User: The target is a DUF4440 domain-containing protein from Alphaproteobacteria.

Target sequence: MNPAPDQNENDEAIEAAQSVMAAHIKALNAGDEAALTATLHFPHYRLSGGQLKTWEEPADYWPDFLARAGDEWHHTVWDSLDVITAEPEKVHLNVRFTRYRENDSVLSQFGSIWVITKLDGIWAAQLRSSFAP

Starting minibinder sequence: SDELIEELREALDDVDDADDFKANVIEVLRLLAEAAEEADEDDYDFYMENEAQAVAFLADLLLNGDPNAREAYRDFLEDIIDDLEERQEEKEQ

Modelled complex:
Amino acid sequence: MNPAPDQNENDEAIEAAQSVMAAHIKALNAGDEAALTATLHFPHYRLSGGQLKTWEEPADYWPDFLARAGDEWHHTVWDSLDVITAEPEKVHLNVRFTRYRENDSVLSQFGSIWVITKLDGIWAAQLRSSFAP
Amino acid sequence: SDELIEELREALDDVDDADDFKANVIEVLRLLAEAAEEADEDDYDFYMENEAQAVAFLADLLLNGDPNAREAYRDFLEDIIDDLEERQEEKEQ
């Protein structure tokens, strides 16, 4: 083990970010709106196609996702979650994900970069840049 | 090609415009993402690493209002442009 104390804090941050992502996808696939928004900080920011969307409040997040994903969406899988950088209170993830229809056929596949932050002792996703529309 | 470098130079020239700094970062993110989609594997990592750094600048701006973000971002853009010009020269030789 390296002697630098910051490495242990970065490992804890990575584990926290992975837990946020796991909770996020579980809640998304269950349609559990309260659990889903508990994995996000508000304001939450999403950049796609040069458009920055800001959710100041949790209430619109789930309906906006459904509108964006379309009526064929059934569930999403994180194909990979690779750490780009980690600091004690901020982790950047390179994410690949697949959206599936109810019959498990592929609806769409995209990449994104997610920023997971610890604010007031709480880890949640603050910002992402997504290739998905 | 010269189109990406020209667009990044336009972003660099506009970096001091107080009204459009966030929009400047967002446009650079879009340009790097498009380049990454079109790149071979040697260039893909270059664009993804620089996209991640641009995401970091945007996050710091939105969350903290970092007073030095503009200067650091200018240096970042200059470095990307210099690296792209070097890569292009190597391909033309």
């Amino acid at each position: 083990m390296n002697p630098a104390p910051d490495q242990n804090e970065n490992d804890e941050a990575i584990e926290a970010a992975q837990s946020v992502m796991a909770a996020h996808i579980k809640a998304l696939n269950a349609g559990d709106e309260a659990a889903l928004t508990a994995t996000l900080h508000f304001p939450h920011y999403r950049l796609s196609g040069g458009q920055l969307k800001t959710w100041e409040e949790p209430a619109d997040y789930w309906p906006d996702f459904l509108a964006r994903a379309g009526d064929e969406w059934h569930h999403t899988v994180w194909d990979s979650l690779d750490v780009i950088t980690a600091e004690p209170e901020k982790v950047h993830l390179n994410v690949r994900f697949t959206r599936y229809r109810e019959n498990d056929s592929v609806l769409s596949q995209f990449g994104s970069i997610w920023v997971i932050t610890k604010l007031d002792g709480i880890w949640a996703a603050q910002l992402r840049s997504s290739f998905a529309p | 090609s010269d189109e990406l470098i020209e667009e990044l130079r336009e972003a660099l020239d506009d970096v001091d415009d107080a009204d459009d700094f966030k929009a400047n970062v967002i446009e650079v993110l879009r340009l790097l993402a498009e380049a990454a989609e079109e790149a071979d594997e040697d260039d893909y990592d270059f664009y993804m690493e620089n996209e991640a750094q641009a995401v970091a600048f945007l996050a710091d701006l939105l969350l903290n209002g970092d007073p030095n973000a503009r200067e650091a971002y200018r240096d970042f853009l200059e470095d990307i442009i210099d690296d792209l010009e070097e890569r292009q020269e190597e391909k033309e030789q």

Model: All the structures and binding outcomes that follow are computed, and none is measured.

User: Would the A59L variant be preferred over the starting design for engaging the target?

Model: Yes, it is predicted to bind better. A59, on the binder's third helix, only grazes target L127, whereas leucine rests against both Q126 and L127. Binder M48 also picks up target N94. The longer nonpolar side chain probably fills space that alanine leaves open. This variant becomes the running best.

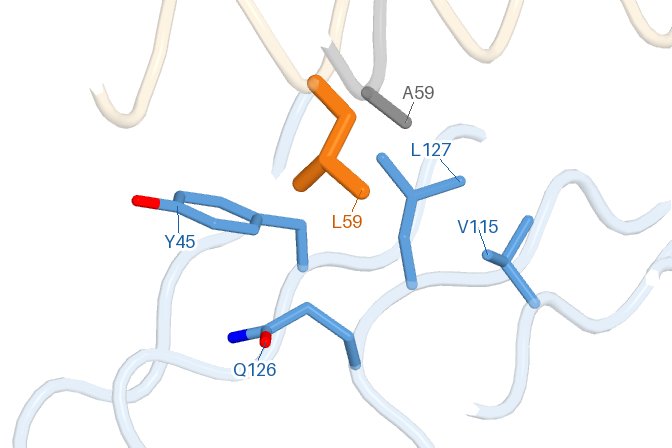
A59L with target Y45, V115, Q126 and L127, showing the old side chain in gray, the new one in orange and target residues in blue. Throughout, dashed lines are the polar contacts of just the one model drawn; the discussion ignores those that don't recur across predictions.

User: Is L58Q predicted to strengthen or weaken binding?

Model: It is predicted to weaken it greatly. L58, also on helix 3, lies against target L127, and with glutamine there the binder has no reliably modelled position on the target. A polar amide is likely a poor substitute in this leucine-to-leucine contact, so L58 stays.

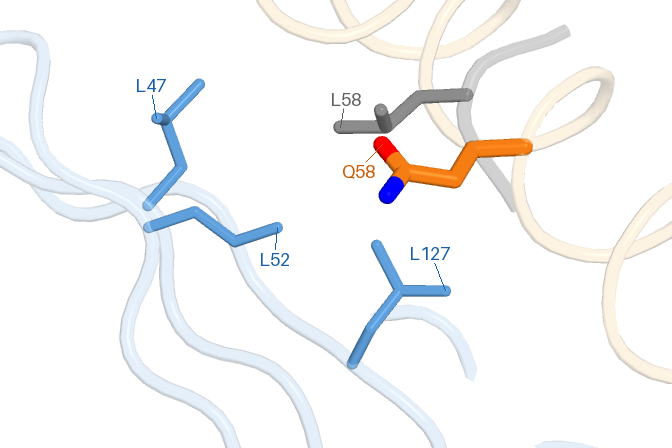
L58Q with target L47, L52 and L127.

User: If L58W were made, would binding suffer?

Model: Yes, predicted binding suffers badly. Again the contact with target L127 gives way to a complex that cannot be modelled with confidence. Tryptophan is hydrophobic but much bulkier, which suggests that this position needs leucine's size and shape as well as its nonpolar character. The running best is unchanged.

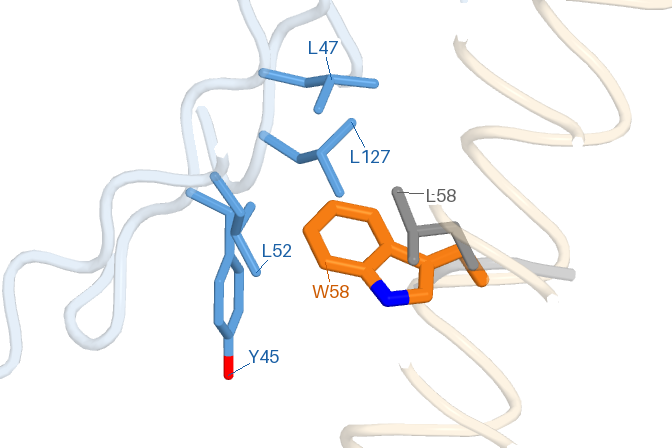
L58W with target Y45, L47, L52 and L127.

User: Would you expect V55L to destabilise the complex?

Model: No, the complex is predicted to be stabilised. In the running best, V55 on helix 3 touches target H92, while leucine meets I113, L127 and S129 on the target's strands. Binder R30 also gains a contact with target G49, and binder E51 a hydrogen bond to target S129. Leucine's extra reach probably suits the nonpolar patch formed by I113 and L127. V55L is carried forward.

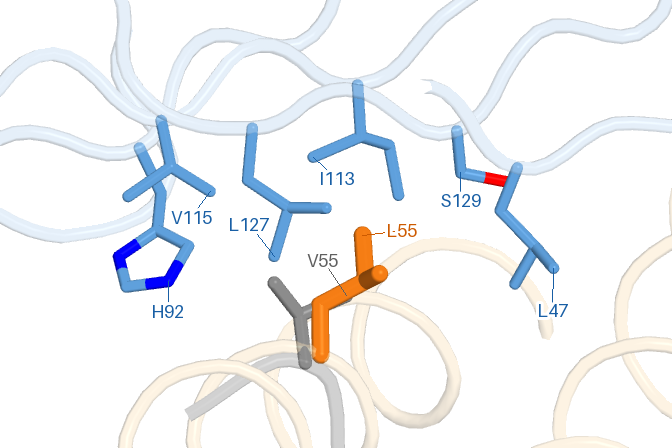
V55L with target L47, H92, I113, V115, L127 and S129.

User: Is it true that M48I would leave binding unaffected?

Model: No, predicted binding rises. M48, earlier on helix 3, contacts target N94 and I113. Isoleucine keeps both and adds target I84, and binder L59 gains contact with target Q126. A branched, less flexible side chain may sit more snugly between the two target isoleucines. M48I joins the running best.

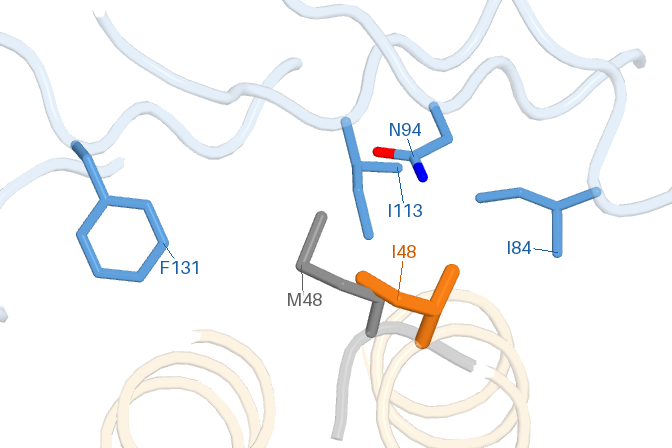
M48I with target I84, N94, I113 and F131.

User: Would A56V be preferred over the running best?

Model: No, the running best is predicted to bind better. Alanine and valine at this helix 3 position both just brush target K90 and H92, but the variant loses binder A52's packing and backbone hydrogen bond with H92. Valine offers these polar residues no partner, and its branching may disturb the neighbouring fit. The mutation is dropped.

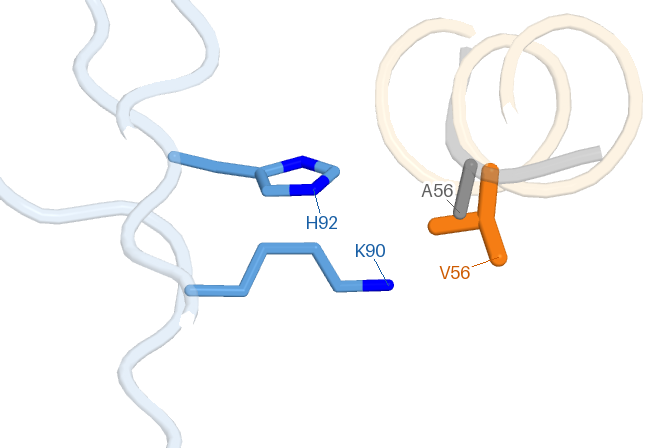
A56V with target K90 and H92.

User: Does L29V strengthen or weaken predicted binding?

Model: It strengthens it, in the prediction. On the binder's second helix, leucine and valine both lie against target L47, and the only other difference is that binder I48 loses contact with target I113. The contacts do not explain the gain. L29V is kept.

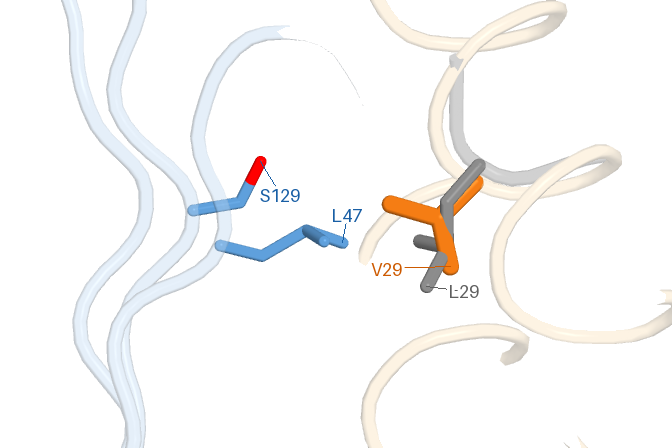
L29V with target L47 and S129.

User: If V29L/L59W were made, would binding suffer?

Model: Yes, predicted binding falls sharply. Binder residue 29 still touches target L47. W59 keeps leucine's contacts with target Q126 and L127 and extends to T117 and L119, while binder A52 gains target I113. More contact evidently need not mean a better fit. The large ring may crowd the site, but it arrives with the reversal of a favorable mutation, so its share of the loss is uncertain. Neither mutation is kept.

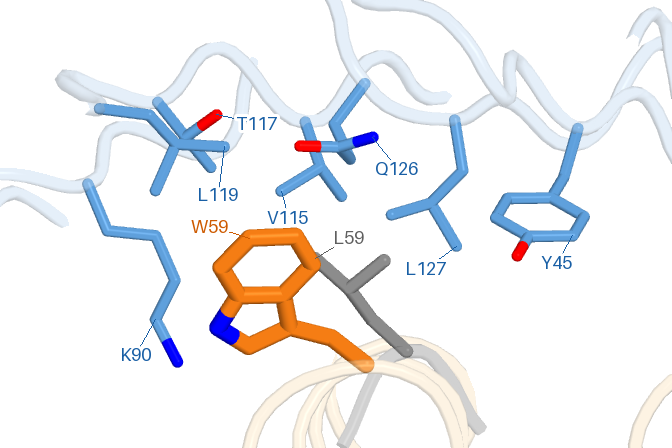
L59W with target Y45, K90, V115, T117, L119, Q126 and L127.

User: Would you expect L63M to destabilise the complex?

Model: No, predicted stability stays about the same. Both side chains, late in helix 3, rest on target Q126. They are nonpolar and similar in size, so they probably do the same job. The running best retains L63.

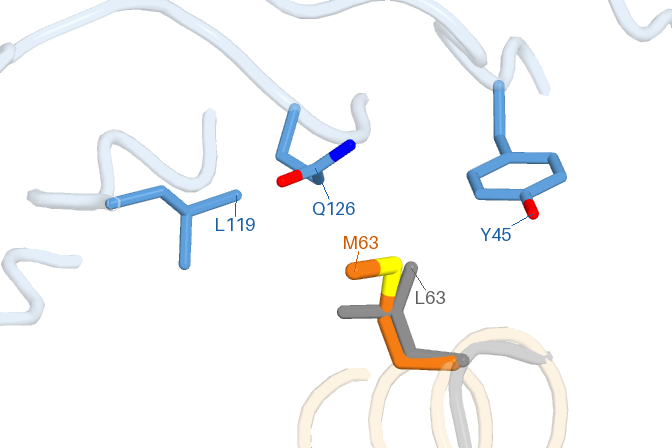
L63M with target Y45, L119 and Q126.

User: Is it true that R30T would leave binding unaffected?

Model: Yes, it is predicted to be essentially unaffected. R30 on helix 2 skims target G49 and G50, and threonine skims L47 and G50. With such light contact, arginine's length and charge seem to contribute little. The mutation is not adopted.

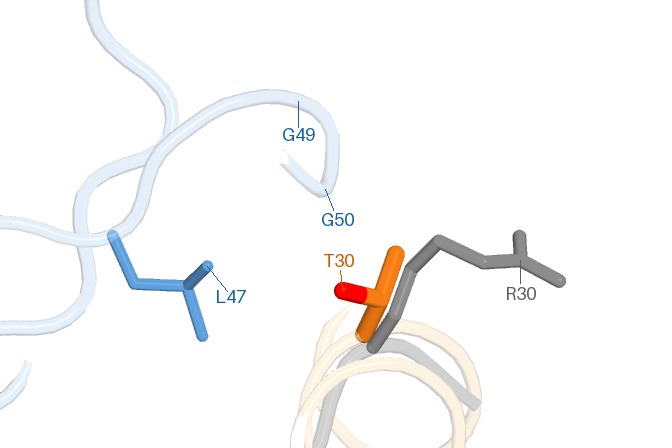
R30T with target L47, G49 and G50.

User: Would E49F be preferred over the running best?

Model: No, neither is predicted to bind better. E49 on helix 3 hardly reaches target I84. Phenylalanine settles against target T85, and binder I48 regains target I113. The ring may lie too near the edge of the interface for its added contact to matter. E49 stays.

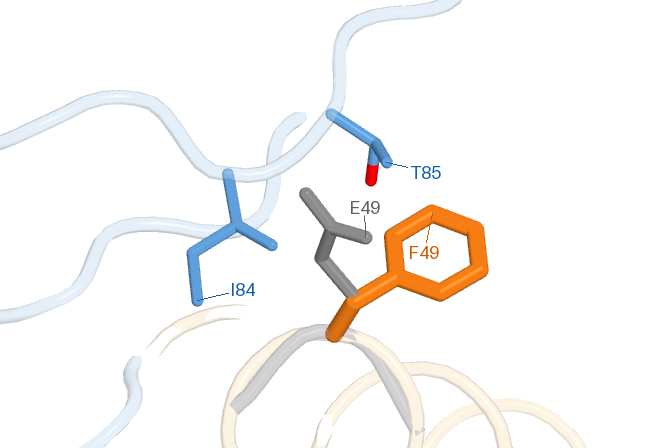
E49F with target I84 and T85.

User: Is A56D/L84I predicted to strengthen or weaken binding?

Model: It is predicted to strengthen it. Where A56 only brushes target K90 and H92, aspartate forms a salt bridge with K90 and a hydrogen bond to H92, although it also comes near the like-charged target E87. Binder residue 84, on helix 4, has no lasting target contact as leucine or isoleucine, and binder I48 loses target N94. Aspartate plausibly supplies the polar partner that valine cannot, but neither mutation is tried alone, so the gain belongs to the pair. Both are carried forward.

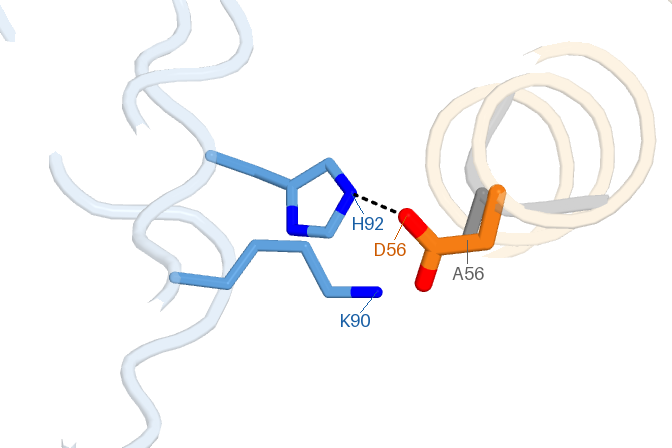
A56D with target K90 and H92.

User: If E37D were made, would binding suffer?

Model: No, it is expected to hold steady. E37 on helix 2 forms a salt bridge with target R96 and leans on F131, in a target loop. The shorter aspartate keeps only the F131 contact, which suggests that the salt bridge adds little. The running best keeps E37.

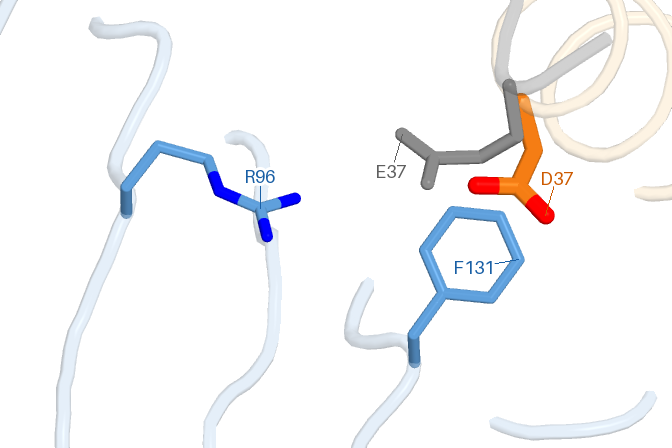
E37D with target R96 and F131.

User: Would you expect A33G/E37Q to destabilise the complex?

Model: No, modelled stability is about the same. On helix 2, removing A33's methyl group leaves only a faint contact with target F131. Q37 still touches F131 but lacks the charge for the salt bridge with target R96, and binder I48 regains target N94. This again suggests that the bridge is dispensable. Neither mutation is adopted.

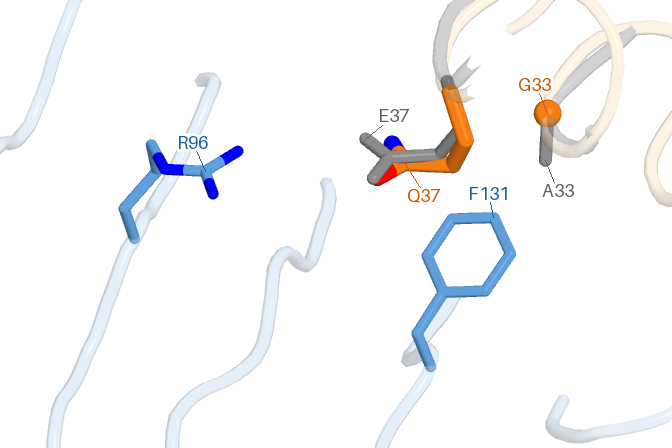
A33G/E37Q with target R96 and F131.

User: Is it true that A33M would leave binding unaffected?

Model: Yes, the prediction shows essentially no change. Alanine touches target F131, while methionine spreads across S129, S130 and F131, and binder I48 again picks up target N94. There appears to be room for a longer side chain, but little reward for covering the two polar serines. A33 stays.

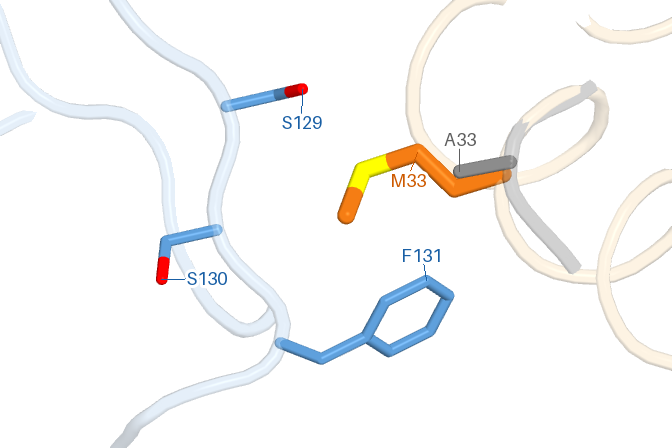
A33M with target S129, S130 and F131.

User: Would A33G alone be preferred over the running best?

Model: No, their predicted binding is about equal. Glycine gives up most of alanine's contact with target F131, while binder I48 regains target N94. Since glycine, alanine and methionine all fare alike, packing at this position probably matters little. The running best stands.

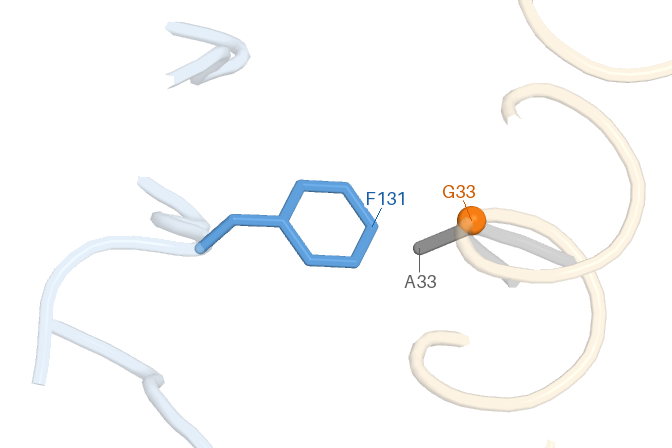
A33G with target F131.

User: Which design comes out best overall, and what does this target want from a binder?

Model: The best is L29V/M48I/V55L/A56D/A59L/L84I, which has a confidently modelled interface and is predicted to bind far better than the starting design.

Final sequence: SDELIEELREALDDVDDADDFKANVIEVVRLLAEAAEEADEDDYDFYIENEAQALDFLLDLLLNGDPNAREAYRDFLEDIIDDIEERQEEKEQ

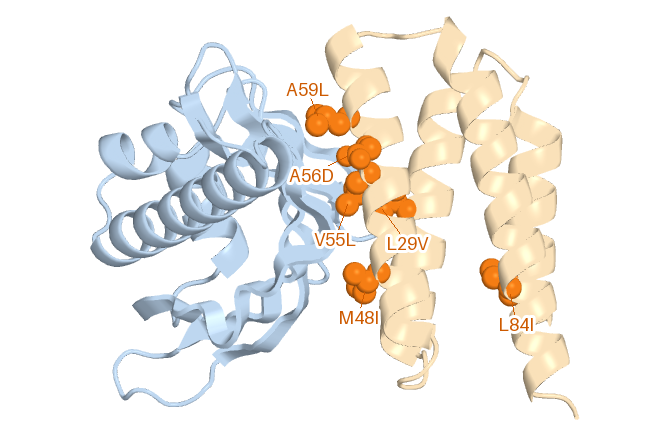
The whole final complex, with the target in pale blue, the binder in pale orange and side chains that differ from the start as orange spheres.

The predictions favor medium-sized aliphatic side chains on binder helix 3, laid against the target's strands. I48 meets target I84, L55 covers I113, L127 and S129, and L59 covers Y45, Q126 and L127. Leucine is also strongly preferred at binder position 58 over both alternatives tried. Binder L62, never varied, lies on target Y45 and L52, and either leucine or methionine at 63 serves against target Q126. On helix 2, binder I26 and V29 contact target L47, with valine favored over leucine at 29.

Beside target K90 and H92, the predictions favor aspartate at binder position 56, though only as tested together with L84I. Binder positions 30, 33, 37 and 49 tolerate the changes tried, and neither extra packing there nor the salt bridge to target R96 makes a clear predicted difference. The choices to avoid, according to the predictions, are glutamine or tryptophan at 58, valine at 56 and, less certainly, tryptophan at 59.